Scientist: A loop aspartate, flanked by hydrophobic side chains, marks this site on our target, ATPase P from the Terrabacteria group. The target sequence is: MLTIEIPGRFTLNLSYLVMDYNGTVAVDGKLLPGVKELLEELSKNLKIYVLTRDTFGKVKEELSLLPYVEVVIVGDPGAPEKLEFIKKLGAEKTVAIGNGYNDRLMLKEAALGILVIEEEGASIEALLNADIVVKSPLDALKLLTNNDRMVATLRC

The starting design is an 80-residue minibinder: SEDDREFLAELRELRRRAAEIVAAEPDDDSSWLRFLVDARFLRKRFRGKLSPASRRLYERFEAAFIRAFREARRERARRS

Backbone model:
Amino acid sequence: MLTIEIPGRFTLNLSYLVMDYNGTVAVDGKLLPGVKELLEELSKNLKIYVLTRDTFGKVKEELSLLPYVEVVIVGDPGAPEKLEFIKKLGAEKTVAIGNGYNDRLMLKEAALGILVIEEEGASIEALLNADIVVKSPLDALKLLTNNDRMVATLRC
Amino acid sequence: SEDDREFLAELRELRRRAAEIVAAEPDDDSSWLRFLVDARFLRKRFRGKLSPASRRLYERFEAAFIRAFREARRERARRS
Repeated sequence: MLTIEIPGRFTLNLSYLVMDYNGTVAVDGKLLPGVKELLEELSKNLKIYVLTRDTFGKVKEELSLLPYVEVVIVGDPGAPEKLEFIKKLGAEKTVAIGNGYNDRLMLKEAALGILVIEEEGASIEALLNADIVVKSPLDALKLLTNNDRMVATLRC
Repeated sequence: SEDDREFLAELRELRRRAAEIVAAEPDDDSSWLRFLVDARFLRKRFRGKLSPASRRLYERFEAAFIRAFREARRERARRS
């Protein structure tokens, strides 16, 4: 369990990390550099799920060296299926990371929703559903490993 | 309940802060978005603890705030 305490406001007690695969932690089907090490650290306190549409098993193959990551297949339209997955886990114990319109429902429902934007031009619809916005997937994961930085981010 | 009373007291403060944004910072998208995050964290803190009436009051407040935000953005666009 990962605990984030915001002095004088609230405490988050997180058991689950749920992430979209492509455009969040991977580009062209391959994990971004540094993601593996951060996920390994986070796995000590969080059960990690990666959501994908890849029914052909390529994502499972790419993640085969990360046995602590569970790959979950989601269909179309993805947003309601991602939402239902979060609800089944316990949304109040879940941090969700996504990068697009199809993540908006799970980002809003999760205890903490983090939107990754690599470039300008996030739609207002995506921004309206996120609790935190970051410019890279590594920044999202680093916030979860650094309580003081997370507290500073949420106070702004 | 005690949870409902605490929530409604904090919601009253949020309504006051929302009015300040509308009056003083209507063109600053960041002020609106940061406030919405604060409002939703209040709602999340009371997840599963509120009466249906309190939940509906929050949802009406959030919907009204988002409508005001969209309206402010449309008005700003007309001025450009």

How do they meet?

Colleague: That aspartate is target D131, and the binder's second helix surrounds it with V37, F41 and K44. Binder L33 and L36, along with F69 on the third helix, cover target L128. All structures and binding effects here are model predictions, so experiments might show something different.

Scientist: We'll call the best design so far the reference and build each trial on it. What impact does V37R+F41L have on binding strength?

Colleague: Predicted binding strength decreases. V37 rests against target D131, and F41 against target F10, D131 and L154. The variant has no reliable pose, so its new contacts are unknown, and neither substitution can be singled out.

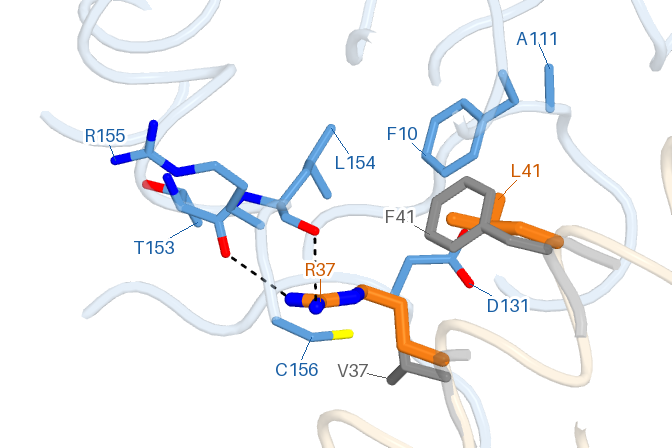
Binder V37R+F41L near target F10, D131 and L154, with old side chains in gray, new ones in orange and target residues in blue. Here and below, any dashes link polar atoms that lie close in one sampled model; some don't hold up in repeat predictions, and the text doesn't count them.

Scientist: What happens to binding with F41M+F69Q?

Colleague: Predicted binding drops sharply. Two hydrophobic patches lose a ring: F41 lies on target F10 and L154, and F69 on target I124 and L128. Flexible methionine and polar glutamine may cover them poorly, though the variant cannot be placed with confidence.

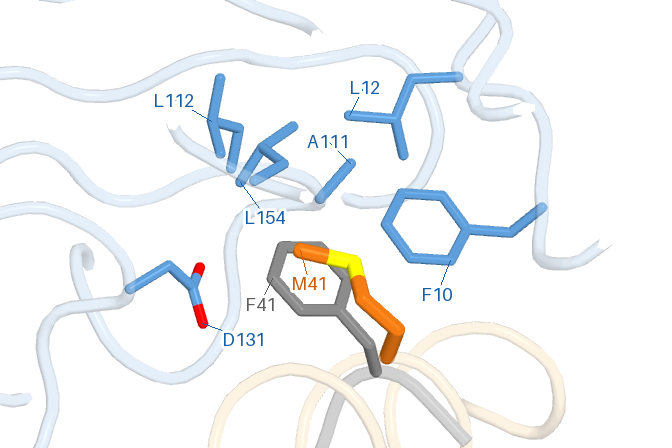
Binder F41M beside target F10, D131 and L154.

Scientist: Should L36I+K44D bind worse than the reference?

Colleague: Yes, it is predicted to be far worse. L36 touches target L128, while K44 forms a salt bridge with target D131 and a hydrogen bond to the backbone of target A110. No dependable pose emerges, but an aspartate would plausibly repel D131. The isoleucine may contribute too.

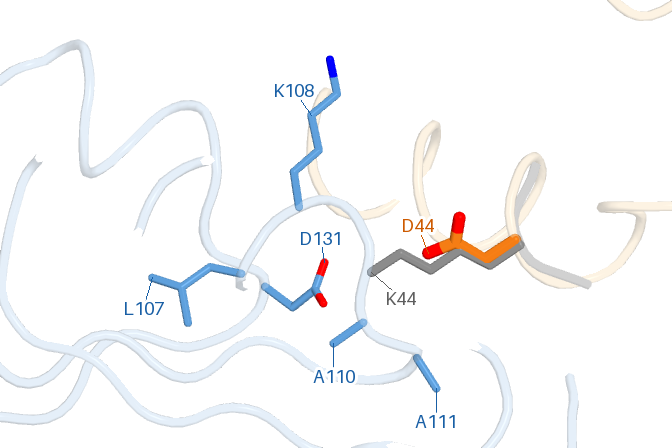
Binder K44D, laid onto the earlier design's pose, near target A110 and D131.

Scientist: Would you expect F41W+K44L to help the binder engage?

Colleague: No, it is expected to hinder engagement severely. Leucine cannot reproduce the bonds from K44 to target D131 and A110, and tryptophan may be too bulky for the space by target F10. Both are inferences, since the variant's placement is uncertain.

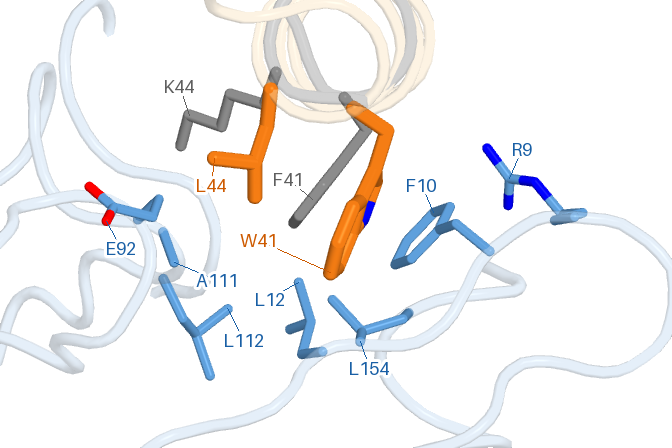
Binder F41W+K44L, overlaid on the earlier design's pose, near target F10, A111 and L154.

Scientist: Can R45E be regarded as beneficial?

Colleague: No, it is predicted to be detrimental. R45, on the second helix, only grazes target R9. A glutamate might seem a better partner for that positive charge, yet the variant has no convincing pose. The contacts don't explain this loss.

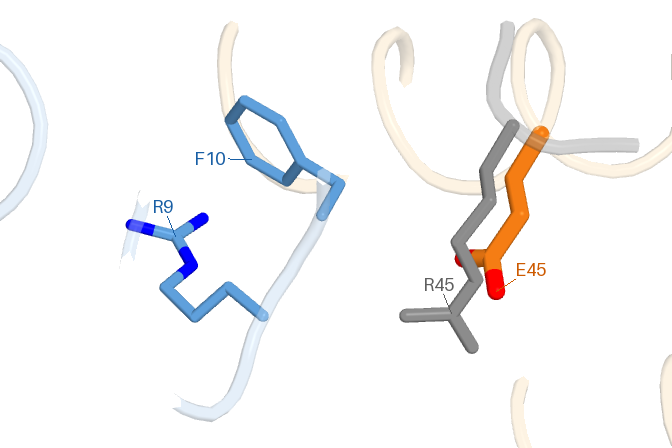
Binder R45E beside target R9 and F10.

Scientist: True or false: F41L alone would boost affinity.

Colleague: False; computed affinity falls a long way. With the ring gone from target F10, D131 and L154, the binder has no well-defined position. The starting interface seems to depend heavily on that phenylalanine's broad surface.

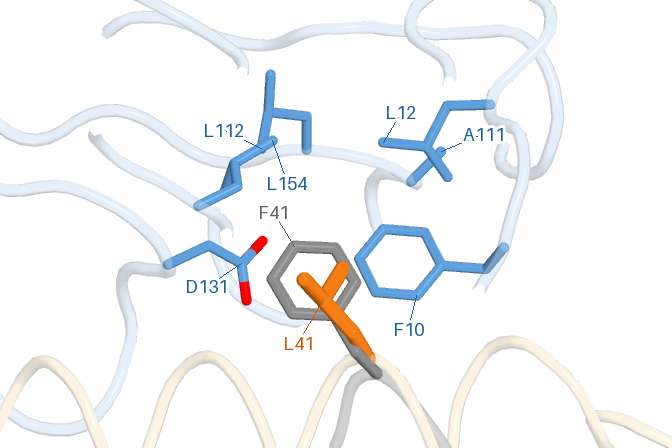
Binder F41L among target F10, D131 and L154.

Scientist: How does V37H affect binding strength?

Colleague: Predicted strength decreases greatly. The small valine fits against target D131, whereas the histidine variant yields no trustworthy pose. A larger, polar ring may be hard to accommodate among its present neighbours.

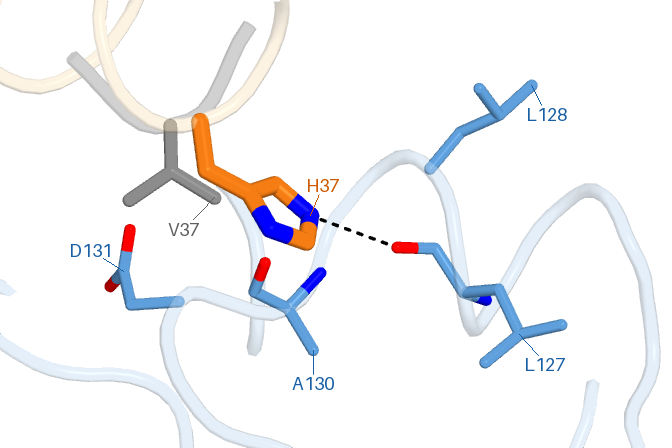
Binder V37H near target L127, A130 and D131.

Scientist: Suppose D38E+E62R goes in. What happens to binding?

Colleague: Predicted binding increases, and this becomes the reference. Two salt bridges disappear, from D38 to target R9 and from E62 to target K108, and E38 hardly reaches R9. But R62, on the third helix, hydrogen-bonds to target N129 and the backbone of target L128, despite the like charge of K108 nearby. Binder R40 also leaves K108 for a salt bridge with target D131 and a bond to the backbone of target A130. This network may outweigh the losses, which include binder R73's contact with target I124.

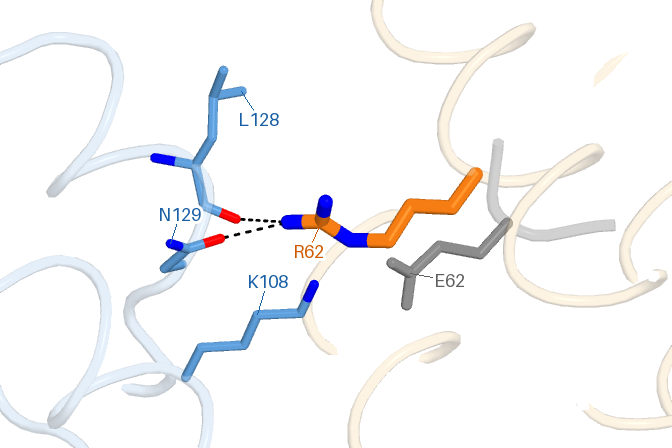
Binder E62R beside target K108, L128 and N129.

Scientist: Should F41P+R62K bind worse than this new reference?

Colleague: Yes, much worse in the prediction. Proline removes the ring lying on target F10 and probably distorts the second helix. Lysine has fewer hydrogen-bond donors than arginine to offer target L128 and N129. Without a reliable pose, either could be responsible.

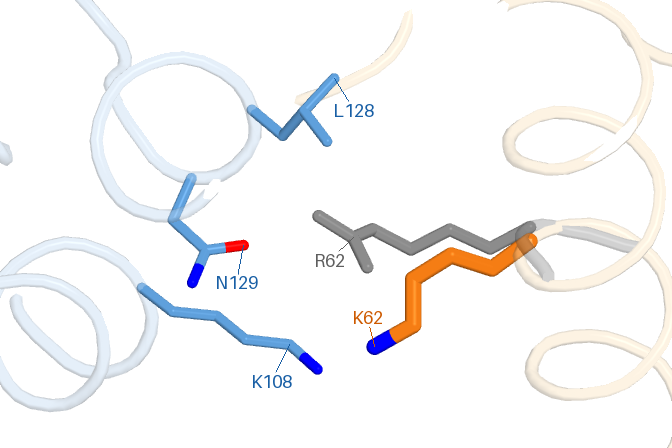
Binder R62K, laid onto the earlier design's pose, near target K108, L128 and N129.

Scientist: Would you expect F41L to help on this background?

Colleague: No, modelled engagement seems about the same, so the reference keeps F41. Leucine still touches target F10 but loses target D131 and L154, while binder R73 regains target I124. The added polar contacts may make the ring less essential.

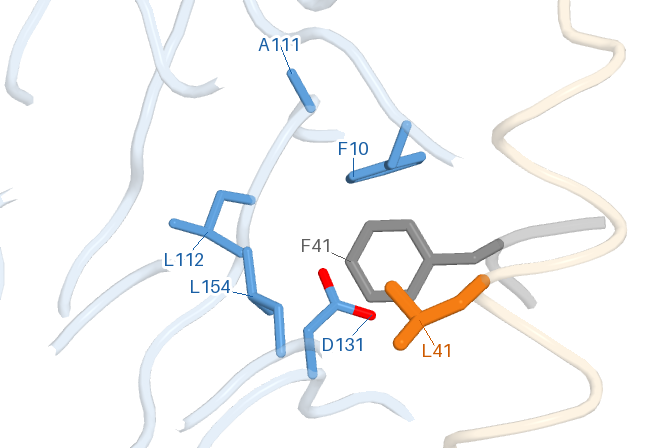
Binder F41L near target F10, D131 and L154.

Scientist: Can V37H+R40N be regarded as beneficial?

Colleague: Yes, the predicted benefit is large, and both substitutions join the reference. H37 keeps valine's contact with target D131, adds target A130 and hydrogen-bonds to the backbone of target L127. N40 gives up arginine's salt bridge with D131 but keeps backbone bonds to target L128 and A130. Binder K44 gains backbone bonds to target L107 and K108, and F41 reaches target L112. Since V37H alone fares badly in the starting design, the shorter asparagine may make room for it, though D38E+E62R could matter too.

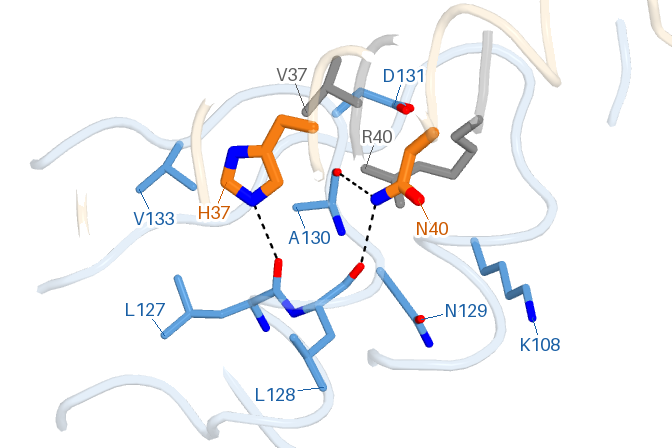
Binder V37H+R40N beside target L127, L128, A130 and D131.

Scientist: True or false: F41D+R47K would raise affinity.

Colleague: False; predicted affinity drops steeply. F41 sits among target F10, L112 and L154, where burying a carboxylate would probably be costly. R47, in a binder loop, touches target E92 and pairs with target E109, and lysine at least keeps its charge. The new contacts cannot be established.

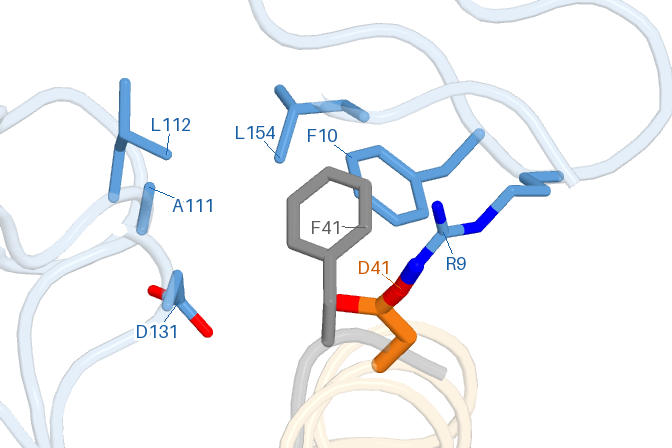
Binder F41D among target F10, L112, D131 and L154.

Scientist: What impact does F41L have now?

Colleague: Computed binding strength increases, so L41 is carried forward. It loses target L112 but retains target F10, D131 and L154. Binder R45 now lies against target R9 and hydrogen-bonds to its backbone, and R73 touches target I124 again. One substitution has thus been harmful, neutral and helpful on three backgrounds. Perhaps once the helix is anchored elsewhere, a smaller side chain lets its neighbours settle closer.

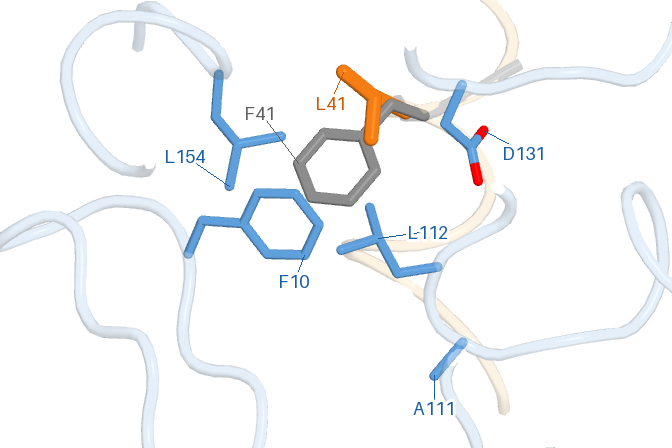
Binder F41L beside target F10, L112, D131 and L154.

Scientist: What happens to binding if L33D+I66T is introduced?

Colleague: It is predicted to fall substantially. L33 on the second helix covers target L127, and I66 on the third covers target L128. Charged aspartate and small, polar threonine are probably poor partners for those leucines, and no clear pose remains.

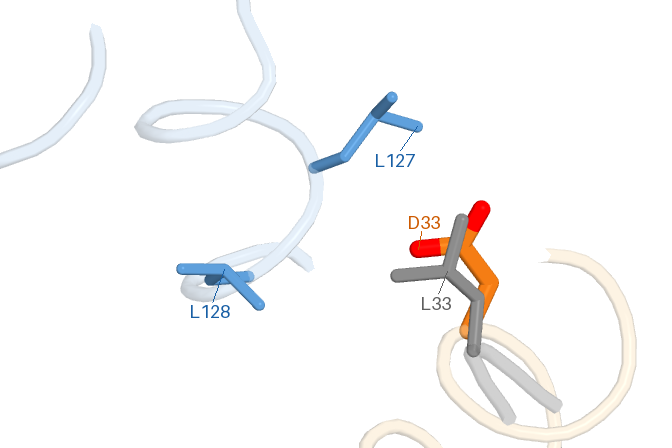
Binder L33D, overlaid on the earlier design's pose, near target L127 and L128.

Scientist: Should R62E+R70Y bind worse than the reference?

Colleague: Yes, it is expected to be far worse. E62 restores the salt bridge with target K108, and Y70 lies on target I124 and L128, where R70 makes little contact. However, R62's hydrogen bonds to target L128 and N129 vanish, binder H37 loses target A130, and binder I66 loses L128. Those contacts may matter more than the charge pairing, although neither substitution is tested alone.

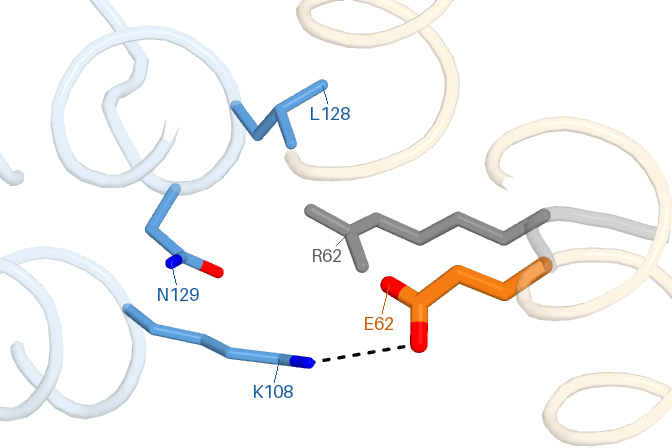
Binder R62E beside target K108, L128 and N129.

Scientist: Would you expect K44V+R45D to help engagement?

Colleague: No, the prediction is a major setback. K44 bonds to the backbone of target L107, K108 and A110 and pairs with target D131, none of which valine's side chain can do. Aspartate is probably too short to replace R45 against target R9 and F10. The variant's pose is unresolved.

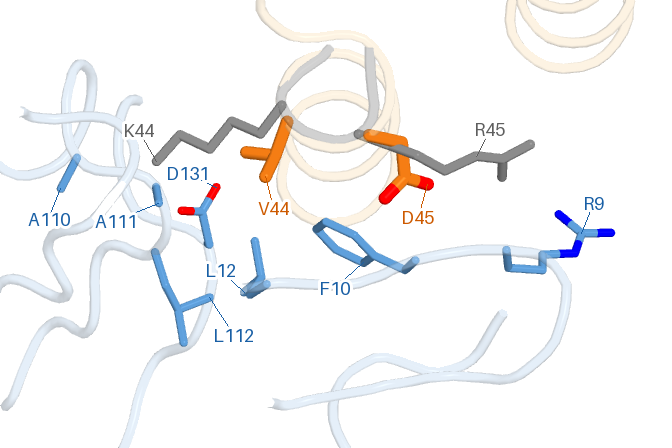
Binder K44V+R45D, laid onto the earlier design's pose, near target R9, F10, A110 and D131.

Scientist: Can R47K+R73P be considered beneficial?

Colleague: No, it is modelled as strongly detrimental. K47 keeps the salt bridge and backbone bond with target E109 but loses target E92 and A110. P73 gives up target I124 and may disrupt the third helix. Binder R45 also loses its backbone bond to target R9, so the losses are spread across the interface.

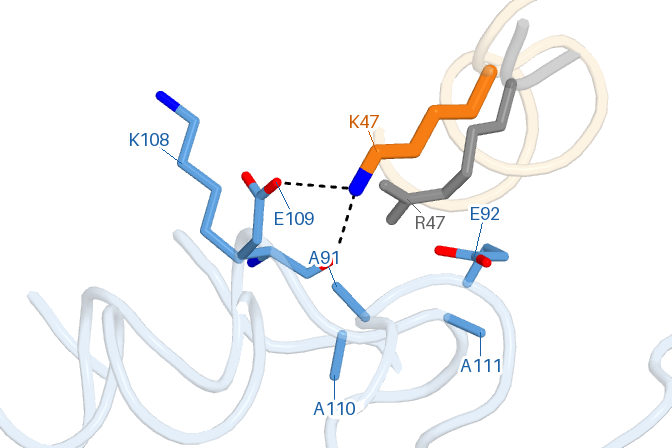
Binder R47K near target E92, E109 and A110.

Scientist: True or false: E10Q+H37R would boost affinity.

Colleague: False; predicted affinity stays about level, and the reference stands. Binder position 10, on the first helix, has no lasting target contact either way. R37 still touches target A130 and D131, and trades the backbone bond to target L127 for packing against target I132 and V133, apparently an even exchange.

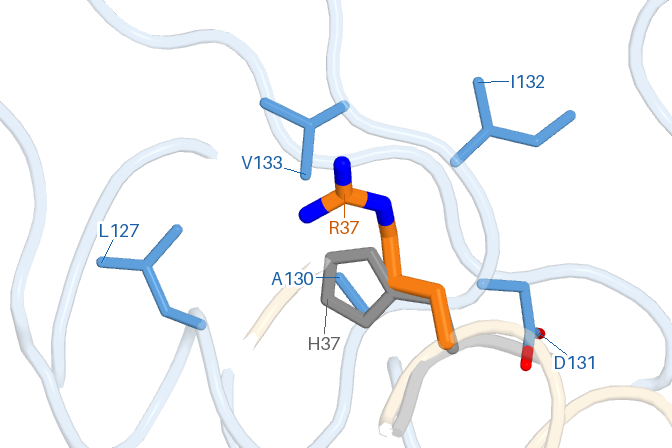
Binder H37R beside target L127, D131, I132 and V133.

Scientist: What does R45G do to binding strength?

Colleague: Predicted strength decreases. Glycine loses arginine's packing and backbone bond at target R9 and only brushes target F10, while binder R73 slips off target I124. As glutamate also fares worse here, arginine's reach may be worth the nearby like charge. Glycine may loosen the helix as well.

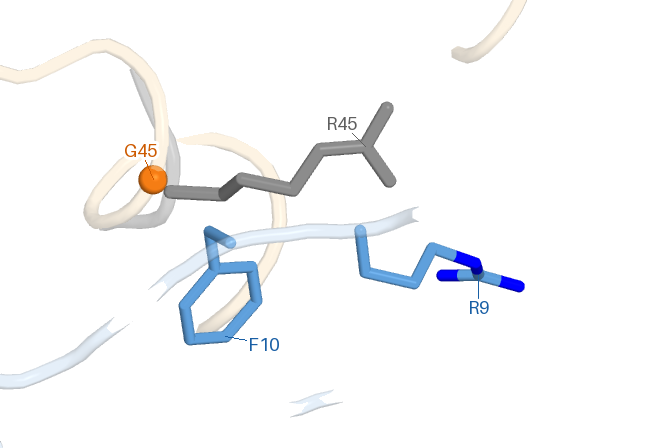
Binder R45G beside target R9 and F10.

Scientist: Which design is best overall?

Colleague: The one carrying V37H+D38E+R40N+F41L+E62R, which has a confidently modelled interface and is predicted to bind far better than the start. Its sequence is: SEDDREFLAELRELRRRAAEIVAAEPDDDSSWLRFLHEANLLRKRFRGKLSPASRRLYERFRAAFIRAFREARRERARRS

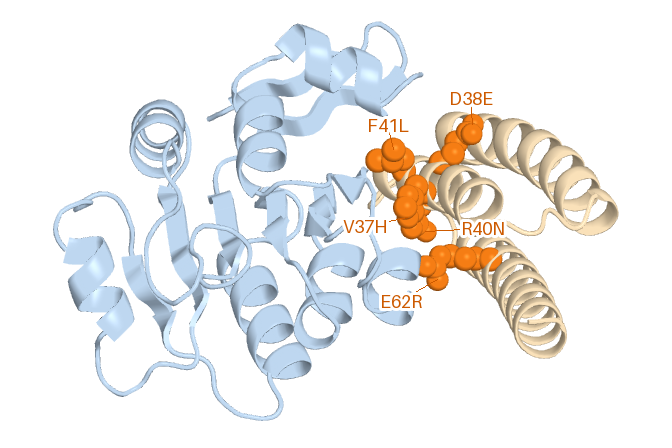
The whole final complex, with the target in pale blue, the binder in pale orange and side chains that differ from the start as orange spheres.

Scientist: So what does this target want from a binder?

Colleague: The predictions favor hydrogen bonds to the target's backbone around D131. On the binder, that means lysine at 44, which also pairs with D131, and histidine at 37 together with a short asparagine at 40; arginine at 37 then serves about equally well. They favor arginines at 45, 47 and 62, reaching target R9, E109 and N129 respectively. They also favor hydrophobic cover: binder L33, L36, I66 and F69 over target I124, L127 and L128, and position 41 over target F10 and L154, where leucine overtakes phenylalanine only after the other substitutions are in place.

They argue against replacing K44, putting polar groups on the hydrophobic patches or placing proline in the contact helices, though that evidence comes from paired substitutions. Simple charge matching is a poor guide here: every variant that introduces an acid at binder position 45 or 62 is predicted to bind worse, despite the positive target residue nearby.